# A nanobody against a DUF1573 domain-containing protein

Let's begin with an isoleucine. It sits between a leucine and a proline, in a loop just ahead of a short helix, and offers a greasy handhold in our target, a DUF1573 domain-containing protein.

Here is the target sequence: MKYFLAFIAVATFIGCDYADKTPPGTPLIPKEAFDSTKFTTIEWIDSTKDYGKITEGQKLDVSFRFKNTGDKPLIIRTVRPGCGCTAAEPPKEPVAPGGEGLIKASFNSQGREGHNSKDIYIEANTKGTQNHKVHFDVEVEKGK

And here is the starting binder, a 112-residue nanobody: EVQLVESGGGLVQAGGSLRLSCVASGILTDDSLLAWYRQPPGNERDWVATIYRDSTFYADSVKGRFTVSRDNAKNTLYLQMNSLEPEDTATYYCWDVWNMIWGQGTLVTVSS

Predicted complex (target, then binder):
Amino acid sequence: MKYFLAFIAVATFIGCDYADKTPPGTPLIPKEAFDSTKFTTIEWIDSTKDYGKITEGQKLDVSFRFKNTGDKPLIIRTVRPGCGCTAAEPPKEPVAPGGEGLIKASFNSQGREGHNSKDIYIEANTKGTQNHKVHFDVEVEKGK
Amino acid sequence: EVQLVESGGGLVQAGGSLRLSCVASGILTDDSLLAWYRQPPGNERDWVATIYRDSTFYADSVKGRFTVSRDNAKNTLYLQMNSLEPEDTATYYCWDVWNMIWGQGTLVTVSS
């Protein structure tokens, strides 16, 4: 099967915002439920990952581990990829104190030959800041 | 220990309506954060709706068809489901978020 090289020259300078129906523009949990007495603490086990090399056309599954280090349920309210080439799913359930959770995302490498550096933005009920960022890199090779 | 018991599931034709109830054994307060989830056969549990005080939030797939409400005097959470579609077939669970407690579920089957 032949793959088209010209597909790669289109850098996504428009920023292909991808709206996933599972995490739509509507958050799972209302913002007003995040009063400071409900905040917990988070520790990112993985916040930056390098996935090495993949062949264009592959779907890359990425994940970032975190731990709830506080004494309240940890709720991921929103997960927003910085690029429409990435689809992300927030955890469907709160993470219990002492528990671990995952931020899961899927990267579509079609048309993305070369170095890809992608951010995912997370909002959670966490002390200090409610806004977090995780990052991955991947090199997309043509036709391999 | 707080327990949640769902009821009101059953078989309904497409286009029909059902009202689900979730009775809490503990006292629901203004601070309670309550949600409905559903698990379609062979699939993972999906978020349906959330209620906190007077604020309600819905998944796009049910928005405009489902209404979540609560009656703290009866310690009960409700889900009114209108214009049901076969894709709404699932076991429906209520969830007490802050206490991390699920109910046992009630099955809704929507026939075409």

Nothing here was measured in a lab: every structure and every outcome was computed. Numbering runs sequentially along each chain, with no antibody scheme.

Our isoleucine is the target's I29. At the start, the binder's L33, in CDR1, rested against it and target A33, while CDR2 followed the same stretch. In CDR3, the binder's W98 reached target A33, K38, P73 and I75, and framework residues met target K92 and E93. Each variant was built on the best design so far, the working design, and compared with it. All swaps are in the binder.

## T50Y and W98E

The thing to know about T50Y with W98E is that the pair greatly weakened the predicted interaction. No reliable pose emerged. The binder's T50, in CDR2, had hydrogen-bonded to the backbone of target L28, and W98 had covered a largely nonpolar patch. Tyrosine may have crowded the backbone, or glutamate may have been a poor substitute for a broad ring; we can't separate the two. The starting binder remained the working design.

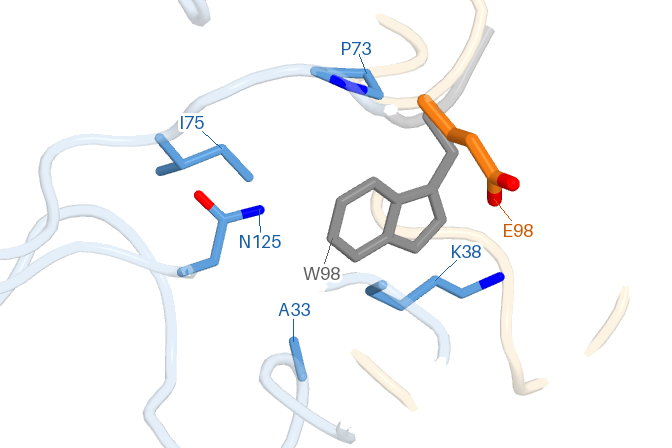
W98E, laid onto the earlier pose near target A33, K38, P73, I75 and N125, with the old side chain gray, the new one orange and target residues blue. In every panel, a dashed line is a polar contact in that particular model; some don't hold up in repeat predictions, and the text doesn't count them.

## D31P and V97P

For predicted binding, D31P with V97P was inconsequential. In CDR1, the binder's D31 had formed a salt bridge with target K38 while sitting near the like charge of target D35. Proline made no lasting contact, but the binder's D30 took over the bridge. In CDR3, V97 had only grazed the target, whereas P97 leaned on target I29. The binder's W98 traded target P73 for N125, and its framework R45 lost a salt bridge to target E93. Gains and losses perhaps cancelled, and neither swap was kept.

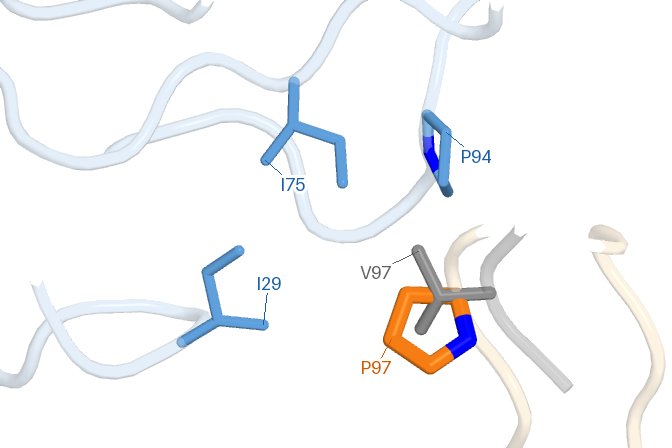
V97P, with target I29, I75 and P94.

## F57Y and W98L

The effect of F57Y and W98L on computed binding was detrimental. In CDR2, F57 had lain against target T26 and P30; tyrosine lay against L28 and P30. At binder position 98, leucine retained only target K38, giving up A33, P73 and I75. The binder's R45 also lost its bridge. Leucine was probably too small to span the patch, though the tyrosine may share the blame. Both were dropped.

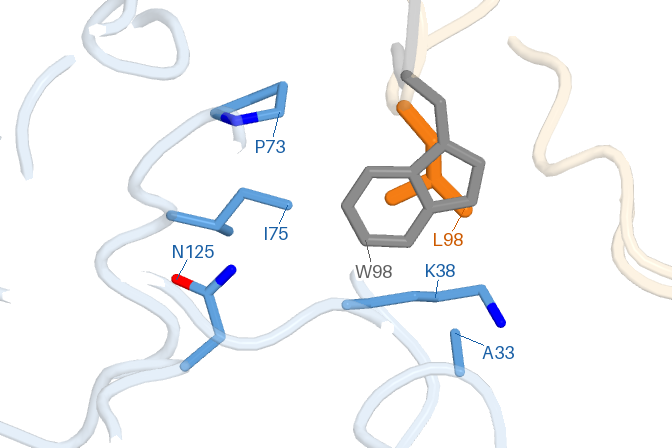
W98L, with target A33, K38, P73, I75 and N125.

## L33K and F57Y

Swapping in L33K and F57Y left a much weaker predicted binder, with no dependable pose. Lysine put a charge where leucine had met target I29 and A33, side chains that cannot compensate one. That is a plausible cause, but F57Y had now appeared in two losing variants, so we can't clear it. The working design stayed as it was.

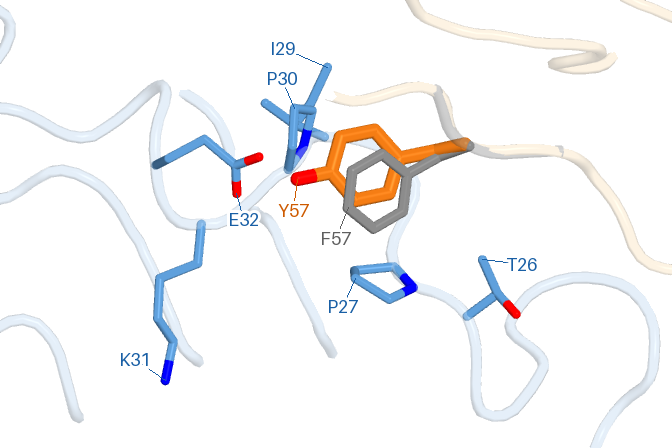
F57Y, laid onto the earlier pose near target T26, P27, I29, P30, K31 and E32.

## L33F and Y52L

The verdict on L33F with Y52L was sharply reduced binding in the prediction. There was no trustworthy pose to inspect. Both old side chains had touched target A33, the binder's L33 alongside target I29 and its CDR2 residue Y52 alongside target E32. Enlarging one while shrinking the other may have spoiled their shared fit. The pair was set aside.

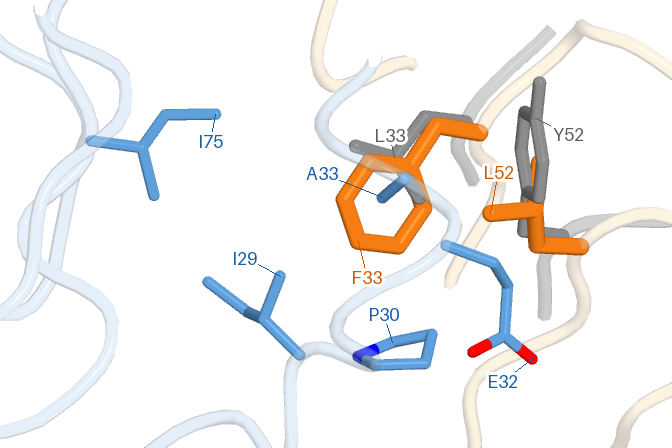
L33F and Y52L, with target I29, P30, E32, A33 and I75.

## Y52L and F57L

Introduced together, Y52L and F57L improved the predicted affinity. The binder's L52 kept target E32 and A33 and added P30, while its L57 moved from target T26 and P30 to I29 and P30. Leucines may nestle around this isoleucine and proline better than flat rings do. The gain came despite losing the bridges from binder D31 to target K38 and binder R45 to target E93. Notice that Y52L was also in the previous variant, which casts suspicion on L33F there. This became the working design.

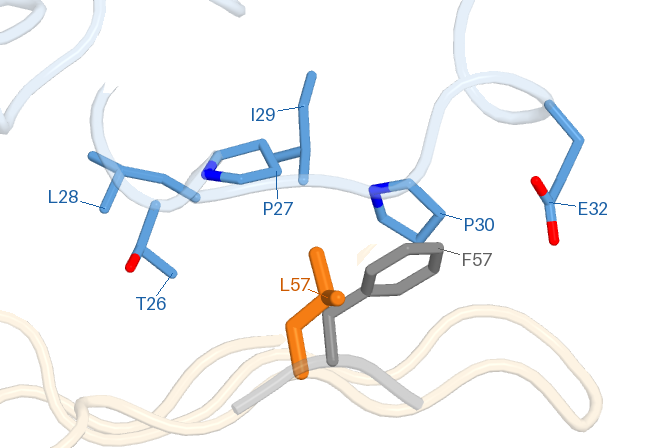
F57L, with target T26, P27, L28, I29, P30 and E32.

## L33F and S55N

L33F with S55N weakened the modelled interaction. Phenylalanine kept target I29 and reached I75, but let go of A33. In CDR2, asparagine touched target P30 just as serine had. Around them, the binder's L52 and W98 both gained target I29, while losing target E32 and A33 respectively. The larger ring may have nudged the binder off the helix. Neither swap went forward.

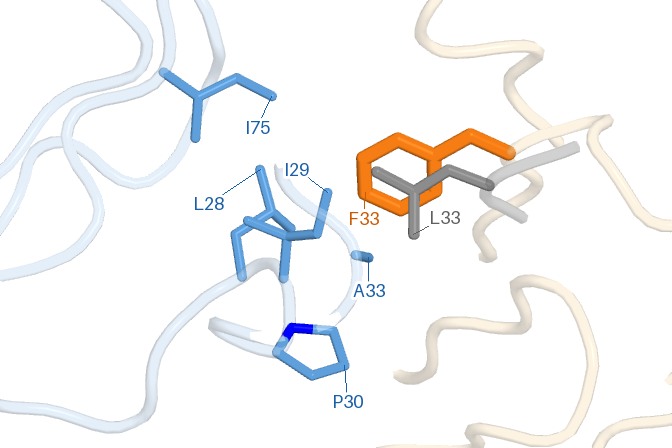
L33F, with target L28, I29, P30, A33 and I75.

## T29D and L57N

For computed binding, T29D with L57N made no real difference. Binder position 29, in CDR1, had no stable contact before or after. The binder's N57 gave up target I29 and P30, instead touching L28 and hydrogen-bonding to the backbone of P27. Its S55 lost target P30, and its R45 regained the bridge. Polar contacts apparently made up for lost packing, and the working design was unchanged.

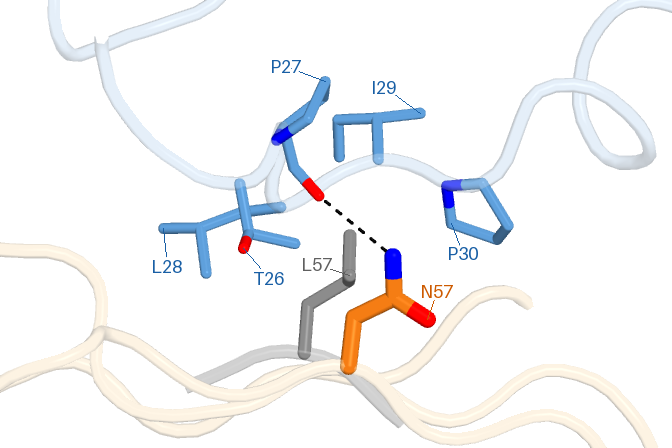
L57N, with target T26, P27, L28, I29 and P30.

## L33I, L52V, R53K and Y58L

The predicted effect of L33I, L52V, R53K and Y58L was severely detrimental, and no convincing pose was found. In CDR2, R53 and Y58 had only brushed target E32 and T26 respectively. The binder's L33 and L52 had been more engaged, together covering target I29, P30, E32 and A33. Isoleucine and valine branch closer to the backbone than leucine and might fit that surface poorly, but no single swap can be blamed. All four were discarded.

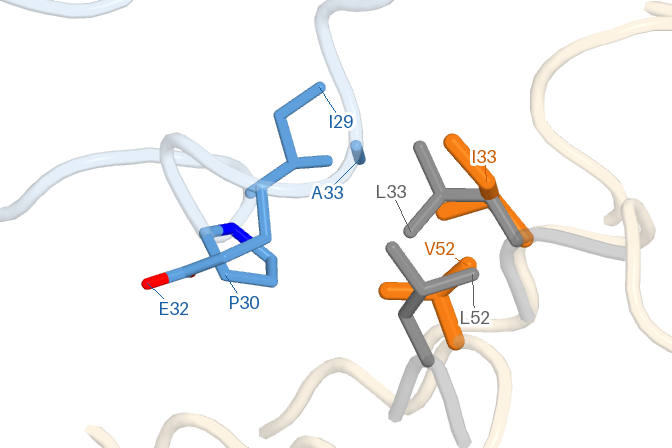
L52V and L33I, with target I29, P30, E32 and A33.

## T29D, S55F, T56P and L57V

Swapping in T29D, S55F, T56P and L57V made for a stronger predicted binder. Phenylalanine extended serine's contact with target P30 to E32, and valine kept leucine's hold on target I29 and P30. The binder's D29 and P56, like the threonines before them, made no persistent contact. Elsewhere, its R45 and CDR3 residue W95 engaged target E93, while W98 lost target A33.

A ring against proline is an appealing explanation, and P56 may have stiffened CDR2, but neither was tested alone. All four entered the working design.

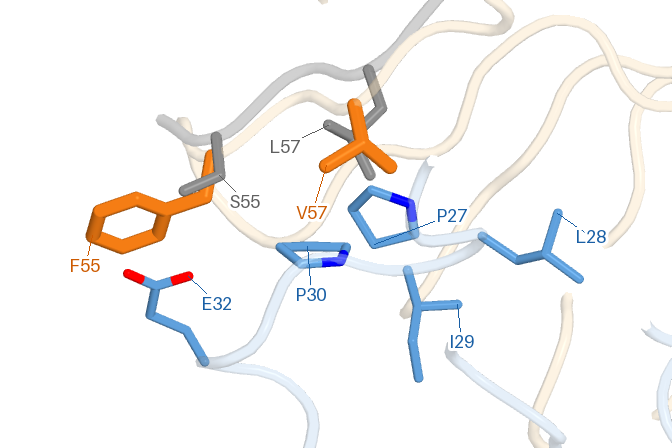
L57V and S55F, with target P27, L28, I29, P30 and E32.

## R53K and W98R

The verdict on R53K with W98R was greatly reduced predicted binding, without a credible pose. The first swap conserved a charge at the fringe of the interface. The second put a positive charge where tryptophan had lain against target K38, P73 and I75. As with glutamate and leucine, losing the broad ring seems the likelier trouble, perhaps worsened here by repulsion from the lysine. Neither was retained.

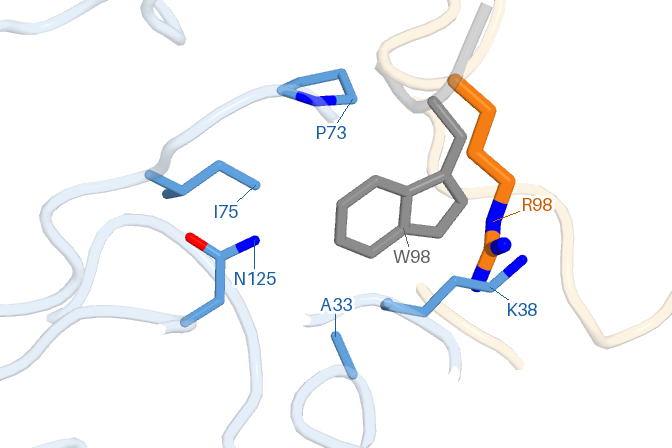
W98R, laid onto the earlier pose near target A33, K38, P73, I75 and N125.

## L33I and F55Y

Together, L33I and F55Y badly compromised the computed affinity. The binder's I33 still touched target A33 but lost I29, a hint that shape matters even between isomers. Tyrosine met target P30 and E32 as phenylalanine had. The binder's D31 gained contact with target K38, and its W95 lost target E93. The working design stood.

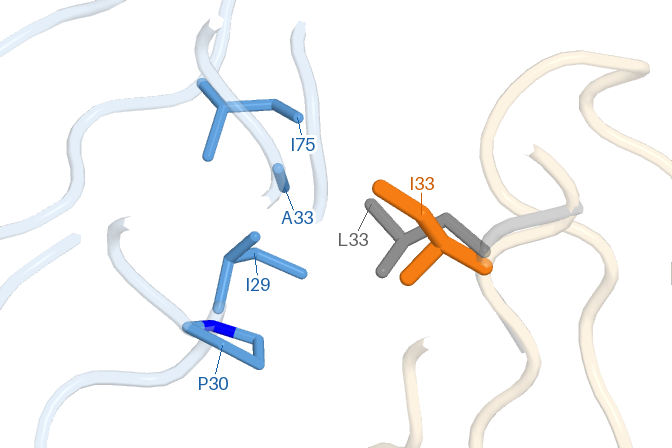
L33I, with target I29, P30, A33 and I75.

## L52P and A59P

L52P with A59P drastically weakened the predicted interaction, leaving the pose unresolved. The binder's L52 had rested on target E32 and A33, while A59, also in CDR2, had no regular contact. Proline restricts the backbone and removes its amide hydrogen, so either swap could have distorted the loop. Both were abandoned.

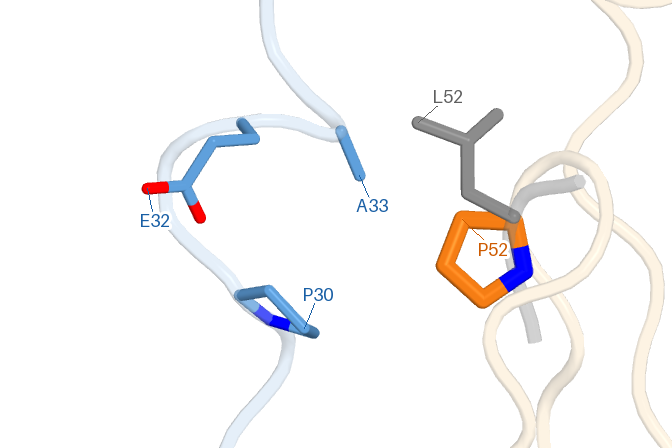
L52P, with target P30, E32 and A33.

## D31A and F55Y

For modelled binding, D31A with F55Y was harmful. Alanine gave up aspartate's faint touch on target K38. Tyrosine again kept target P30 and E32, and the binder's W95 again lost target E93. The contacts don't clearly explain the decline, though two losses with F55Y suggest its hydroxyl was unwelcome. We carry neither forward.

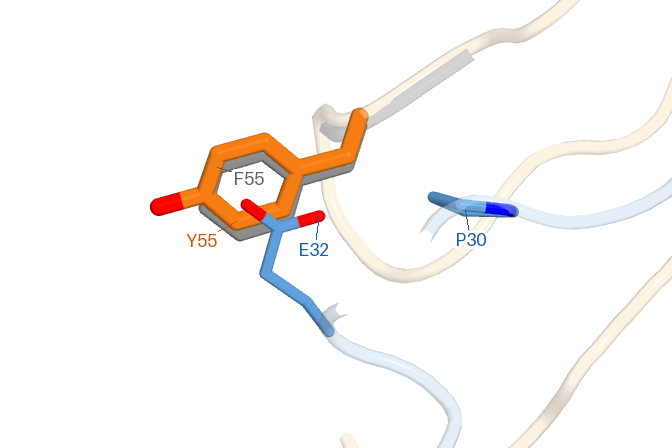
F55Y, with target P30 and E32.

## F55I and M100V

The effect of F55I and M100V on predicted binding was unfavorable. Isoleucine still met target P30 and E32, though without a flat ring. In CDR3, methionine had stretched across target P73 and A96, and the shorter valine reached only P73. Either swap could have thinned the packing, and neither was adopted.

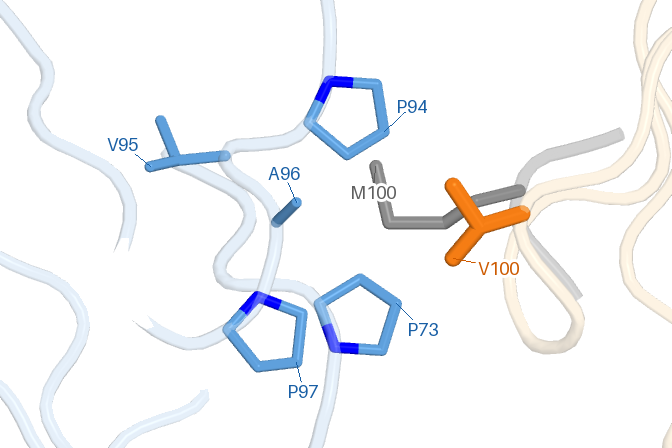
M100V, with target P73, P94, V95, A96 and P97.

## L33F, L52Y, V57N and M100A

Swapping in L33F, L52Y, V57N and M100A left a far weaker predicted binder, in a shifted pose. The binder's F33 touched target L28, I29, I75 and P94 but lost A33. Its Y52 exchanged target E32 for I29 and P30, N57 touched only target L28, and A100 lost steady contact altogether.

In the framework, Y37 lost its hydrogen bond to the backbone of target K92, and R45 and D46 lost their bridges to target E93 and K92. New links, including binder Y37 to target E93 and binder D31 to target K38, evidently didn't compensate. Bulkier rings may have displaced the binder. The variant was discarded.

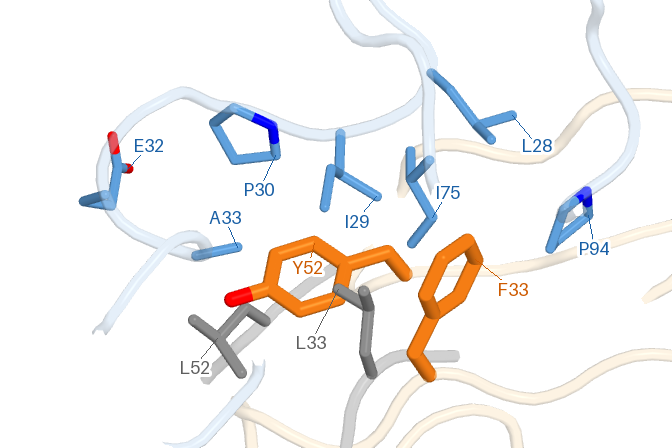
L33F and L52Y, with target L28, I29, P30, E32, A33, I75 and P94.

## D31R and W95H

The verdict on D31R with W95H was improved binding, as predicted. Arginine made no steady contact where aspartate had skimmed target K38. Histidine kept tryptophan's contact with target P94 but released E93, and the binder's M100 slid from target A96 to P97. The smaller ring may have let CDR3 settle, or arginine may have suited nearby target D35; the contacts don't settle it. Both swaps joined the working design.

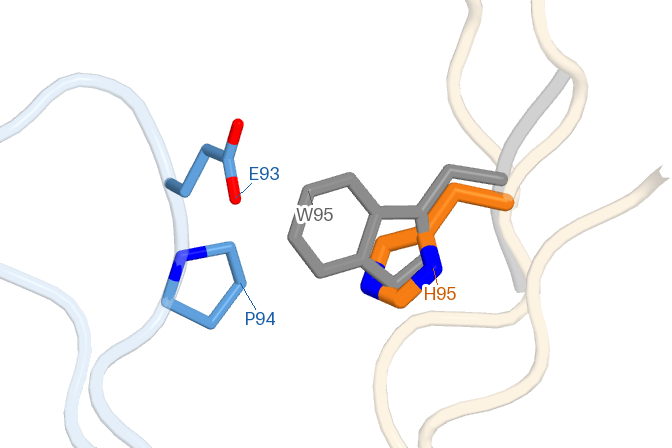
W95H, with target E93 and P94.

## What this target wants

That last variant was the best overall, with a confidently modelled interface and far better predicted binding than the start. It carried T29D, D31R, Y52L, S55F, T56P, F57V and W95H.

Here is its sequence: EVQLVESGGGLVQAGGSLRLSCVASGILDDRSLLAWYRQPPGNERDWVATILRDFPVYADSVKGRFTVSRDNAKNTLYLQMNSLEPEDTATYYCHDVWNMIWGQGTLVTVSS

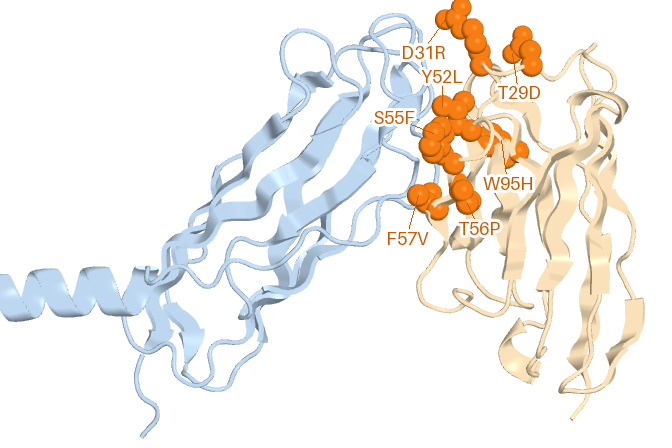
The whole final complex, with the target pale blue, the binder pale orange and side chains that differ from the start as orange spheres.

So what did the predictions favor? Chiefly, a close nonpolar fit around target I29, P30 and A33. On the binder, that meant leucine at 33, leucine at 52, phenylalanine at 55 and a compact residue such as valine at 57. At the neighboring patch, they favored binder W98 across target K38, P73 and I75, a long M100 reaching target P73 and P97, and H95 against target P94.

Polar anchors completed the final interface: binder T50 and Y37 bonded to the backbones of target L28 and K92, and binder D60 to target T26. The salt bridge from binder R45 to target E93 was present too, but it had come and gone without tracking the outcome.

Since swaps always came in groups, the warnings are inferences. The predictions argued against replacing the binder's L33 or W98, even with other hydrophobic residues, and against shortening M100, tyrosine at 55 or 57, and valine or proline at 52. Above all, they favored matching the shape of this loop and helix over simply adding bulk.